Substitutions in a nanobody against a DUF559 domain

The most distinctive residue of this site is a phenylalanine on a target loop, next to a proline and a run of aspartates. The site also takes in a hydrophobic patch where a strand meets a helix, edged with acidic residues and arginines. The target is a DUF559 domain-containing protein from Erythrobacteraceae, and the sequence may be just one domain of it.

Target sequence: MADPQTLLWQHLKDTPKGLQFVRDHEAGGFVLPLYCAEAHLAIEVDDDPFKPKNDSERERWQEQHRVDIMQVPPSHVLRNASEVAAAILDIAGRRKERFAKIG

Starting nanobody: EVQLVESGGGLVKPGGSLRLSCAASGRTSSISAMAWFRQAPGKEREFVSAIIRSGSTEYADSVKGRFTISRDNAKNSLYLQMNSLRAEDTAVYYCAASRLWSREVREEDMDYWGQGTLVTVSS

Backbone model:
Amino acid sequence: MADPQTLLWQHLKDTPKGLQFVRDHEAGGFVLPLYCAEAHLAIEVDDDPFKPKNDSERERWQEQHRVDIMQVPPSHVLRNASEVAAAILDIAGRRKERFAKIG
Amino acid sequence: EVQLVESGGGLVKPGGSLRLSCAASGRTSSISAMAWFRQAPGKEREFVSAIIRSGSTEYADSVKGRFTISRDNAKNSLYLQMNSLRAEDTAVYYCAASRLWSREVREEDMDYWGQGTLVTVSS
Repeated sequence: MADPQTLLWQHLKDTPKGLQFVRDHEAGGFVLPLYCAEAHLAIEVDDDPFKPKNDSERERWQEQHRVDIMQVPPSHVLRNASEVAAAILDIAGRRKERFAKIG
Repeated sequence: EVQLVESGGGLVKPGGSLRLSCAASGRTSSISAMAWFRQAPGKEREFVSAIIRSGSTEYADSVKGRFTISRDNAKNSLYLQMNSLRAEDTAVYYCAASRLWSREVREEDMDYWGQGTLVTVSS
């Protein structure tokens, strides 16, 4: 069985609803596991997103590129990856519209 | 869908305390985090506090040490204990919930909102 990130990727990889995600995007010396540039959004599968992570390079890159990193629990992905993907696409779609004033 | 209903607001004097409650119903198993936001008259809605499913919490700097967020998973309820209240805490307080969550909590990323409960802190 694939890990939770790989399960989630299966639902995002074919540009669903016109939202193009890429996997393991290189960003200033670190990697964004799932990334949609048009939505300014990256997704991590993580149990505790509130624990301090001392990564000033990542924070600076996020500020410079106006990208938000959002998390979802592994247990939610393992229970129903399709439902998690739908939630991601809802948020990404809203964000794409917000940022697409030039598109 | 998820419905959120706040209660516990009211009028309190500076230095007093209030406990807000938020009852969640519906498809609550999809919720990864719950939060409180507040909106004072004439101001933008601002983050107050959040708690994720694992129990970790975050607080806005303005409320740290005075407010405590907690959750009762069995009752699908969220609480905000507000102590040492000040006039600047006067606002409508909103319960919110999300399927995804971020370290920088943003109102535009919340999936569900309650209708709000008014807290007035006045002499």

All structures and binding changes here are computed by a model, not measured. Numbering is sequential along each chain and follows no antibody scheme. Each round is compared with the parent, meaning the best design so far.

At the start, the binder's CDR2 lies against that phenylalanine, target F50. CDR3 covers the hydrophobic patch around target M70 and makes a backbone hydrogen bond with target Q71, while CDR1 reaches target P73 and E83.

Round 1 makes R106K in CDR3, and predicted binding is essentially unchanged. Arginine both rests against target D68 and forms a salt bridge with it. Lysine keeps the salt bridge, so either positive side chain seems adequate. The parent keeps its arginine.

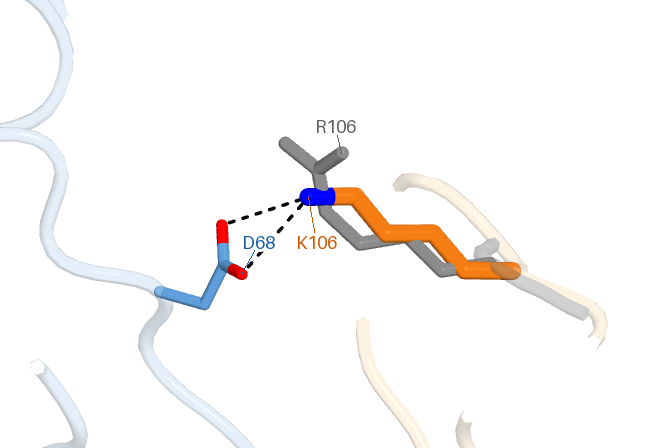
R106K beside target D68, with the old side chain in gray, the new one in orange and the target residue in blue. Dashes in these pictures mark polar contacts in a single prediction; only those that persist from model to model count as bonds in the text.

Round 2 pairs I31S in CDR1 with D109E in CDR3, and predicted affinity decreases sharply. In the parent, I31 only grazes target H76, whereas D109 lies against target M70 and pairs with target R95. The variant cannot be placed reliably. A longer acid may fit poorly there, but the two effects cannot be separated.

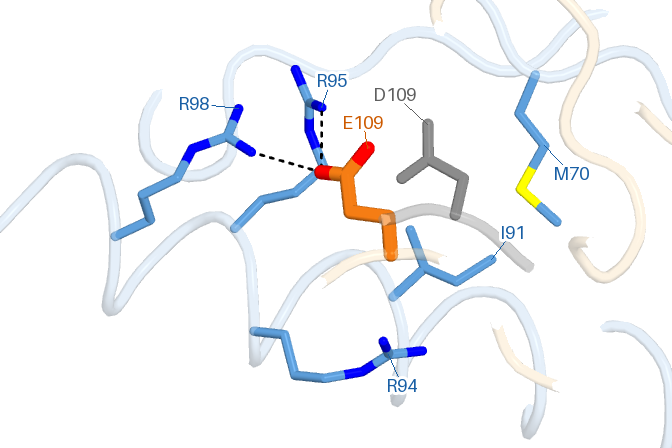
D109E among target M70, I91, R94, R95 and R98.

In round 3, L100Y in CDR3 is computed to be strongly unfavorable. The leucine sits among target M70, A87, I88 and I91, and the tyrosine variant yields no dependable complex. A rigid ring with a polar tip is probably a poor match for this aliphatic pocket.

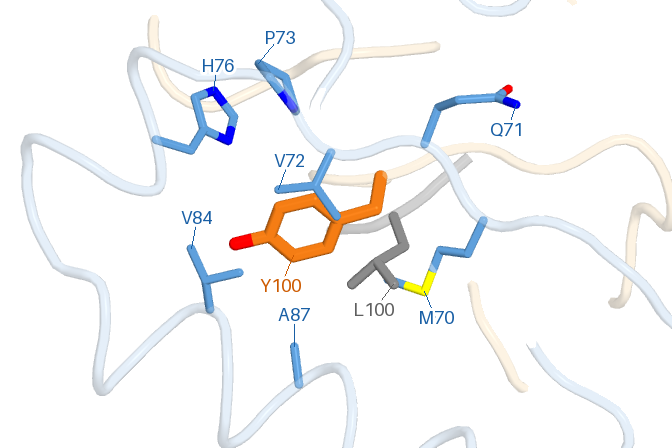
L100Y with target M70, V72, P73, H76, V84 and A87.

Round 4 combines S32Y in CDR1 with W101Y in CDR3, leaving predicted binding about the same. Binder Y32 touches target P73, as serine does. Binder Y101 loses tryptophan's contact with target F50 but keeps the main-chain hydrogen bond to target Q71, which needs no particular ring. Neither substitution is kept.

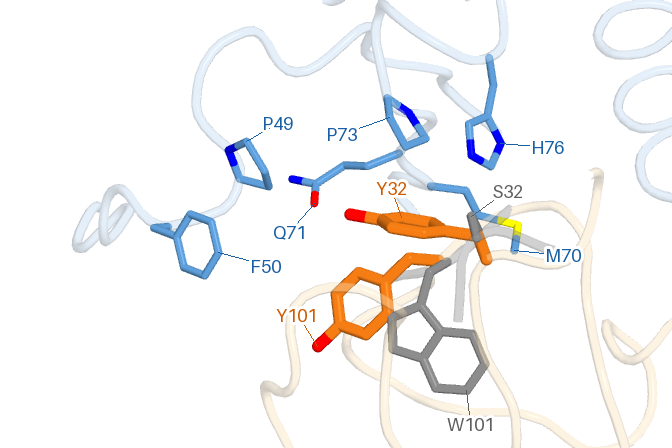
W101Y and S32Y with target P49, F50, Q71, P73 and H76.

With R103A and R106Y, both in CDR3, round 5 has greatly reduced predicted binding. The parent's R103 hydrogen-bonds to the backbone of target P49 and K51, and its R106 pairs with target D68. No trustworthy pose emerges for the variant, and losing either arginine could be responsible.

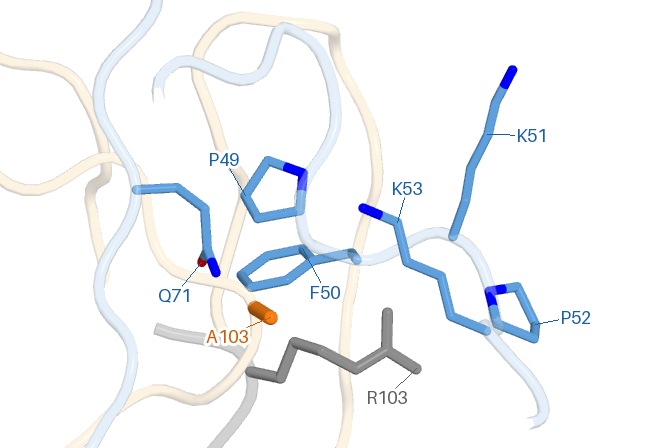
R103A, overlaid on the parent's pose, near target P49, F50, K51 and P52.

Round 6 brings T57W in CDR2 and S102F in CDR3, and predicted affinity falls steeply. Binder T57 hardly reaches target F50, while binder S102 sits against target M70. The model cannot settle on a complex. Crowding is plausible, since both changes put a large ring in place of a small side chain.

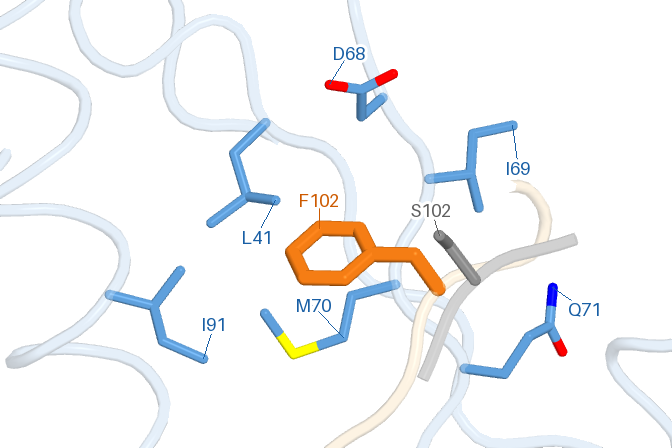
S102F near target D68, I69, M70, Q71 and I91.

Round 7 makes R53W in CDR2, and predicted binding is improved. Arginine touches and hydrogen-bonds to target H76, whereas tryptophan lies across target D46, D47, P49 and P73. The broad indole likely suits the proline rings and covers more of the loop. Elsewhere, binder L100 gains target V72, and binder R103 loses its bond to target K51. This variant becomes the parent.

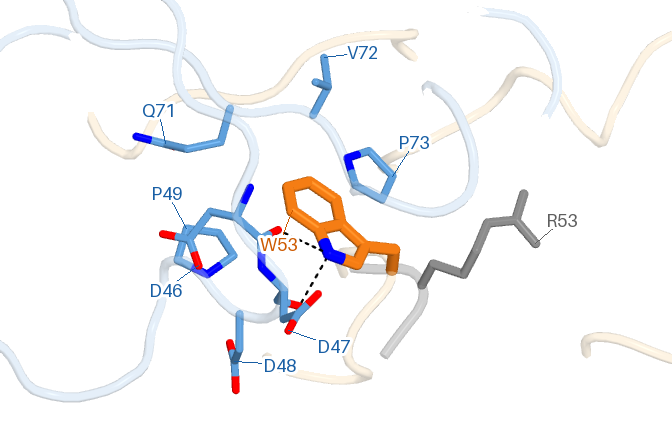
R53W with target D46, D47, P49, Q71 and P73.

For I52L in CDR2, round 8 returns a large decrease in predicted affinity. Isoleucine rests on target P49 and F50, and the leucine variant has no reliable placement. The two are equal in size and similarly hydrophobic, which points to side-chain shape.

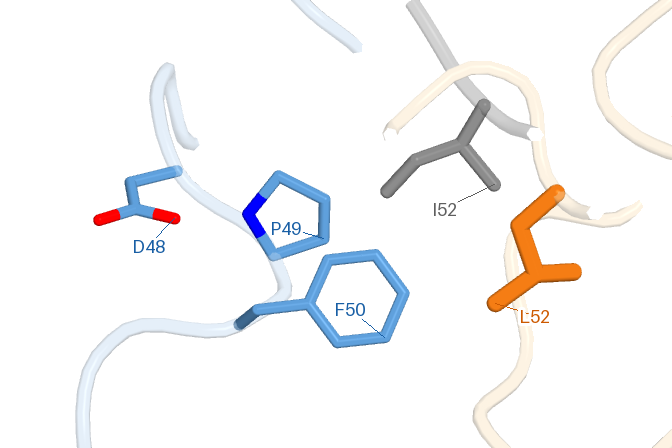
I52L beside target D48, P49 and F50.

Round 9 joins R99K and W101Y in CDR3, a pair computed to be highly unfavorable. The parent's R99 touches target A87 and forms a salt bridge with target D90, while its W101 meets target F50 and Q71. The variant's pose is uncertain. Round 4 tolerates W101Y, which casts suspicion on R99K, though both the parent and the partner substitution differ there.

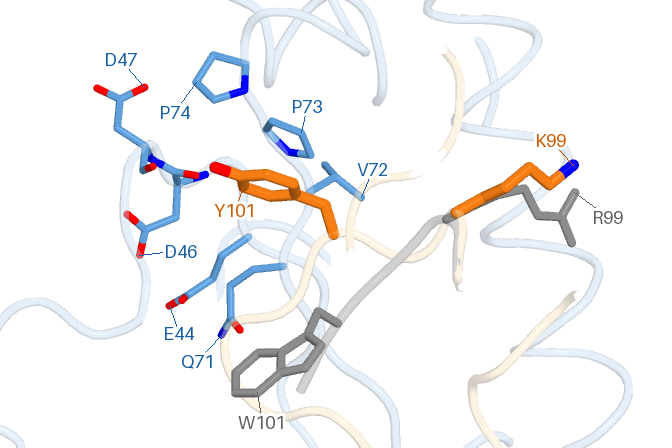
W101Y and R99K, overlaid on the parent's pose, with target D46, D47, Q71, V72 and P73.

Round 10 tries R103L in CDR3, and predicted binding is much reduced. In this parent the arginine only brushes target P49 and F50, and leucine scarcely reaches target Q62. Such faint contacts do not explain so large a loss.

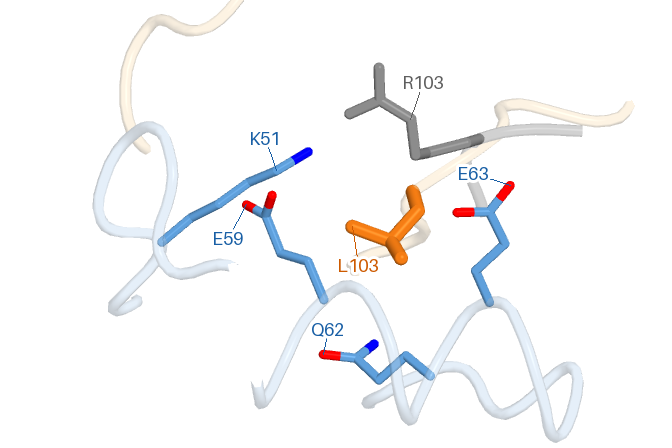
R103L, with the parent overlaid on the new pose, near target K51, E59, Q62 and E63.

In round 11 the substitution is R103Y, and predicted affinity decreases. Tyrosine trades arginine's light contact with the target loop for a marginal one with target E59. The binder shifts, separating its W53 from target D47 and its S56 from target F50. Leucine and tyrosine both remove a positive charge near an acidic part of the target, which may be the common cost.

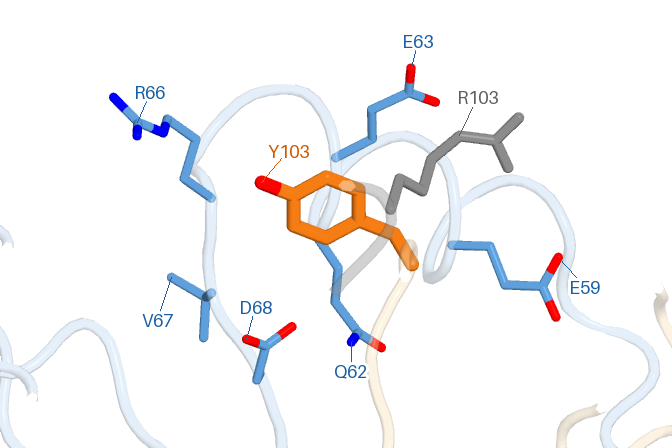
R103Y, with the parent overlaid on the new pose, near target E59, Q62, E63 and R66.

Round 12, I52V in CDR2, leaves predicted binding practically unchanged. Valine touches target P49 and F50 just as isoleucine does. Both branch at the beta carbon and leucine does not, so that branching may be what fits this loop. The parent retains isoleucine.

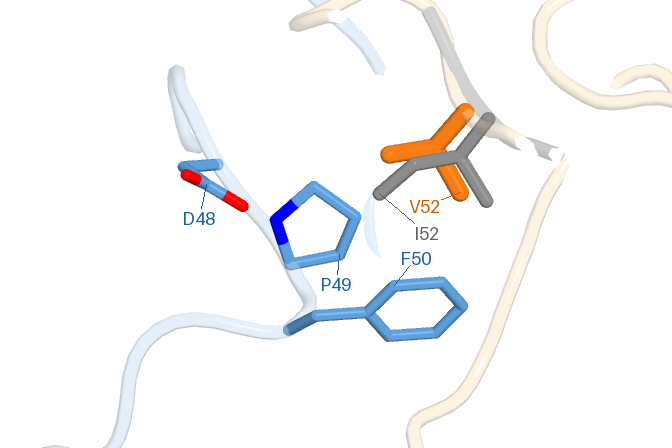
I52V beside target D48, P49 and F50.

Round 13 combines E58V in CDR2 with E104I in CDR3, and predicted affinity increases. Valine keeps glutamate's contact with target F50 while offering the ring a nonpolar surface. Binder E104 puts a negative charge near target D68, whereas the neutral isoleucine hardly touches it. Binder D109 gains a salt bridge with target R98, though it also nears D68. Better packing, less repulsion or both could be at work, and both substitutions pass into the parent.

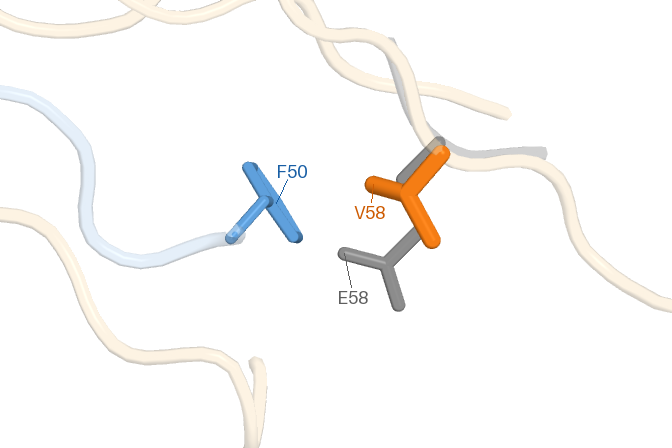
E58V beside target F50.

In round 14, S102P in CDR3 is computed to be unfavorable. Proline touches target M70 as serine does. New hydrogen bonds appear elsewhere, and the salt bridge with target R98 passes from binder D109 to E108. The contacts do not account for the loss, though proline may constrain the loop awkwardly.

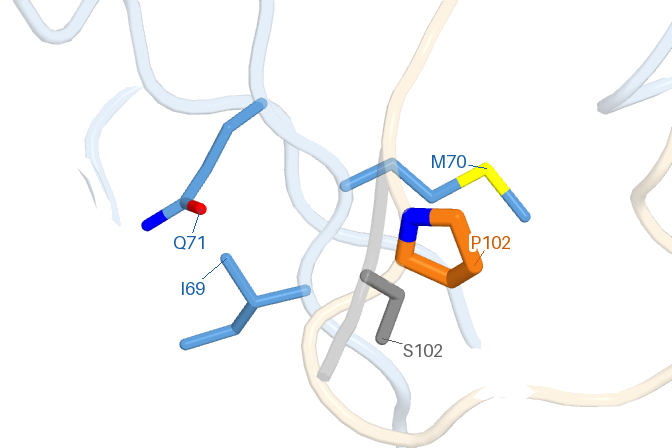
S102P alongside target I69, M70 and Q71.

Round 15 makes S32R in CDR1, and predicted binding is severely reduced. In this parent serine hydrogen-bonds to target H76, and with arginine no credible complex is found. Since round 4 accommodates tyrosine here, bulk alone is a weak explanation, and positive charge near target R79 may contribute.

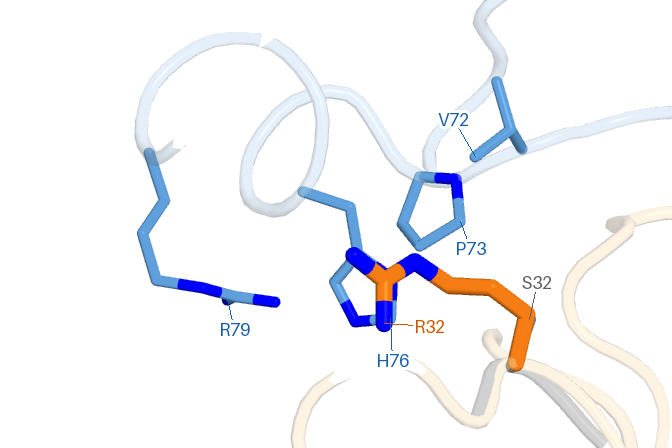
S32R, overlaid on the parent's pose, near target V72, P73, H76 and R79.

Round 16 pairs W53L in CDR2 with D109Y in CDR3, and predicted affinity goes down. Leucine touches target P73 and H76 but gives up tryptophan's hold on target D47, P49, Q71 and V72. Tyrosine replaces aspartate's salt bridges to target R95 and R98 with hydrogen bonds to target D68 and R95, while binder E108 takes over those bridges. Losing the indole is a plausible cause, but it is not isolated.

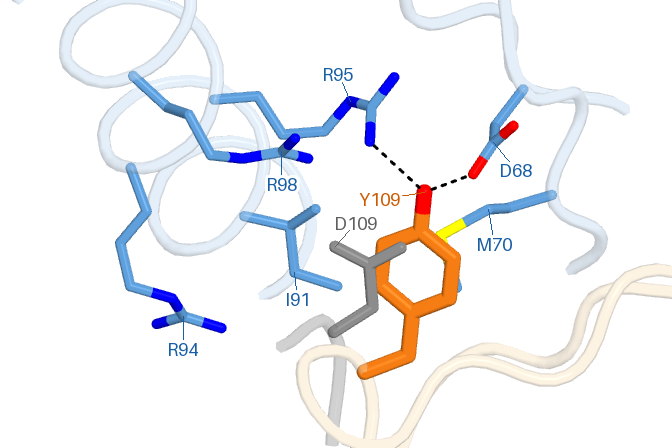
D109Y among target D68, M70, I91, R95 and R98.

With L100S in CDR3, round 17 is computed to be very unfavorable. The parent's leucine nestles among target M70, V72, I88 and I91, and the serine variant cannot be positioned with confidence. Serine presumably leaves the pocket underfilled, where tyrosine may overfill it.

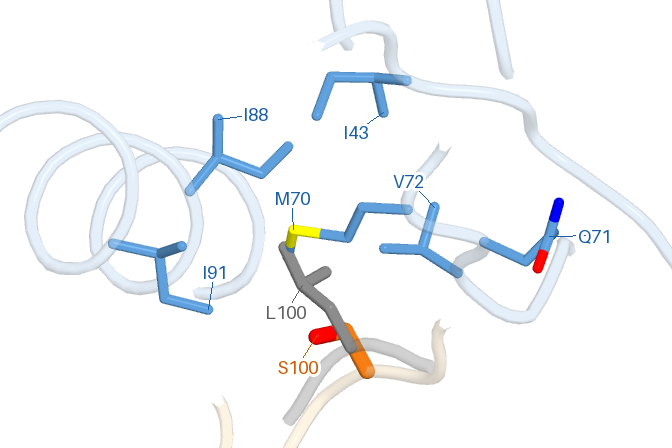
L100S with target I43, M70, V72, I88 and I91.

Round 18 makes D111N in CDR3, and predicted binding is improved. Aspartate forms a salt bridge with target R94. Asparagine instead lies against target A87 and I91, hydrogen-bonding to the A87 backbone and to target D90. A neutral amide can donate hydrogen bonds where a carboxylate would be repelled, which apparently outweighs losing both that bridge and the one from binder R99 to target D90. The substitution is kept.

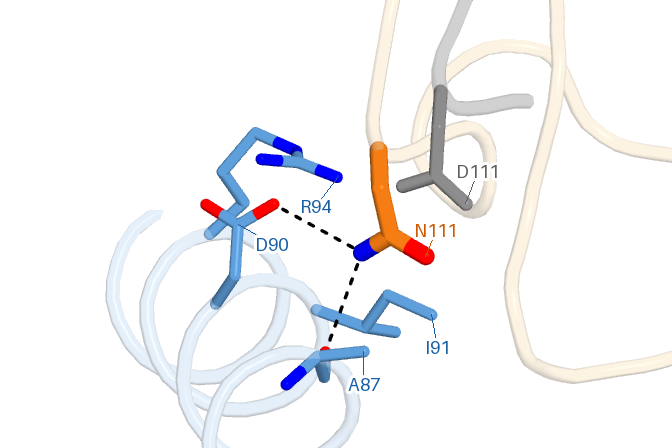
D111N with target A87, D90, I91 and R94.

Round 19 combines W53I in CDR2 with R103M in CDR3, and predicted affinity decreases greatly. The parent's W53 hydrogen-bonds to target D47 and covers target P49 and P73, while its R103 now touches target F50 and pairs with target E59. The variant has no reliable pose. Neither new side chain can supply those polar contacts, though each one's share of the loss is unknown.

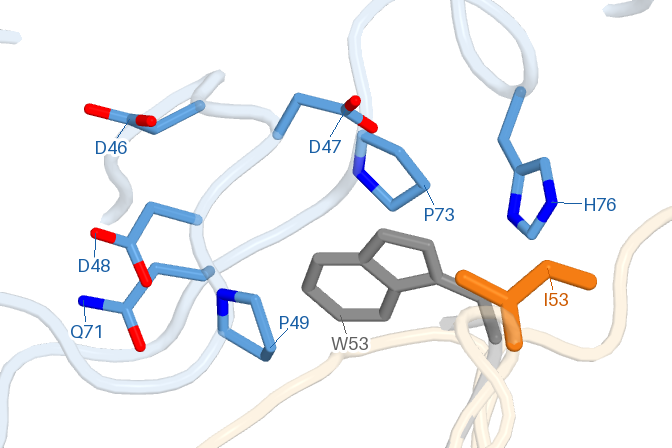
W53I, overlaid on the parent's pose, near target D47, P49, P73 and H76.

The best design overall is the round 18 variant, carrying R53W, E58V, E104I and D111N. Its predicted binding is greatly improved over the start, and its interface is modelled with confidence.

Final nanobody: EVQLVESGGGLVKPGGSLRLSCAASGRTSSISAMAWFRQAPGKEREFVSAIIWSGSTVYADSVKGRFTISRDNAKNSLYLQMNSLRAEDTAVYYCAASRLWSRIVREEDMNYWGQGTLVTVSS

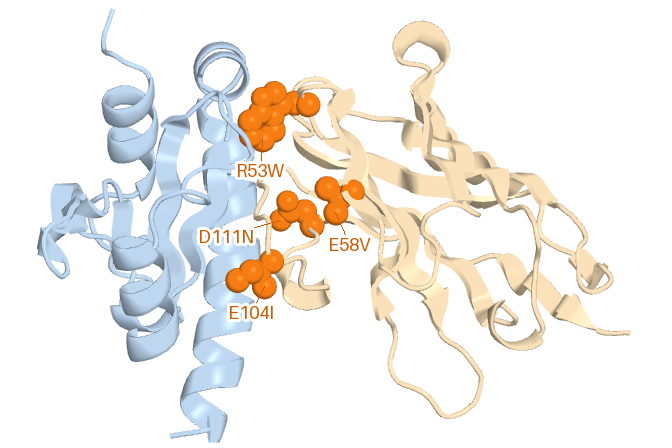
The whole final complex, with the target in pale blue, the binder in pale orange and the side chains that differ from the start as orange spheres.

For this target, the predictions favor a binder that holds both the hydrophobic pocket and the F50 loop. That means leucine at binder position 100, against target M70, V72, I88 and I91, with the backbone of binder 101 bonded to target Q71. On the loop side of the binder, they favor tryptophan at 53 and a beta-branched hydrophobe at 52. Nonpolar residues at 58 and 104 are preferred to glutamates, at least as a pair.

Around the rim, they favor arginine at binder 103 near target E59, either arginine or lysine at binder 106 facing target D68, and a neutral amide at binder 111 beside target D90. The binder residues they disfavor are tyrosine or serine at 100, leucine at 52, arginine at 32, proline at 102 and uncharged replacements at 103. Changes at binder 99 and 109 also call for caution, although that evidence comes only from paired substitutions.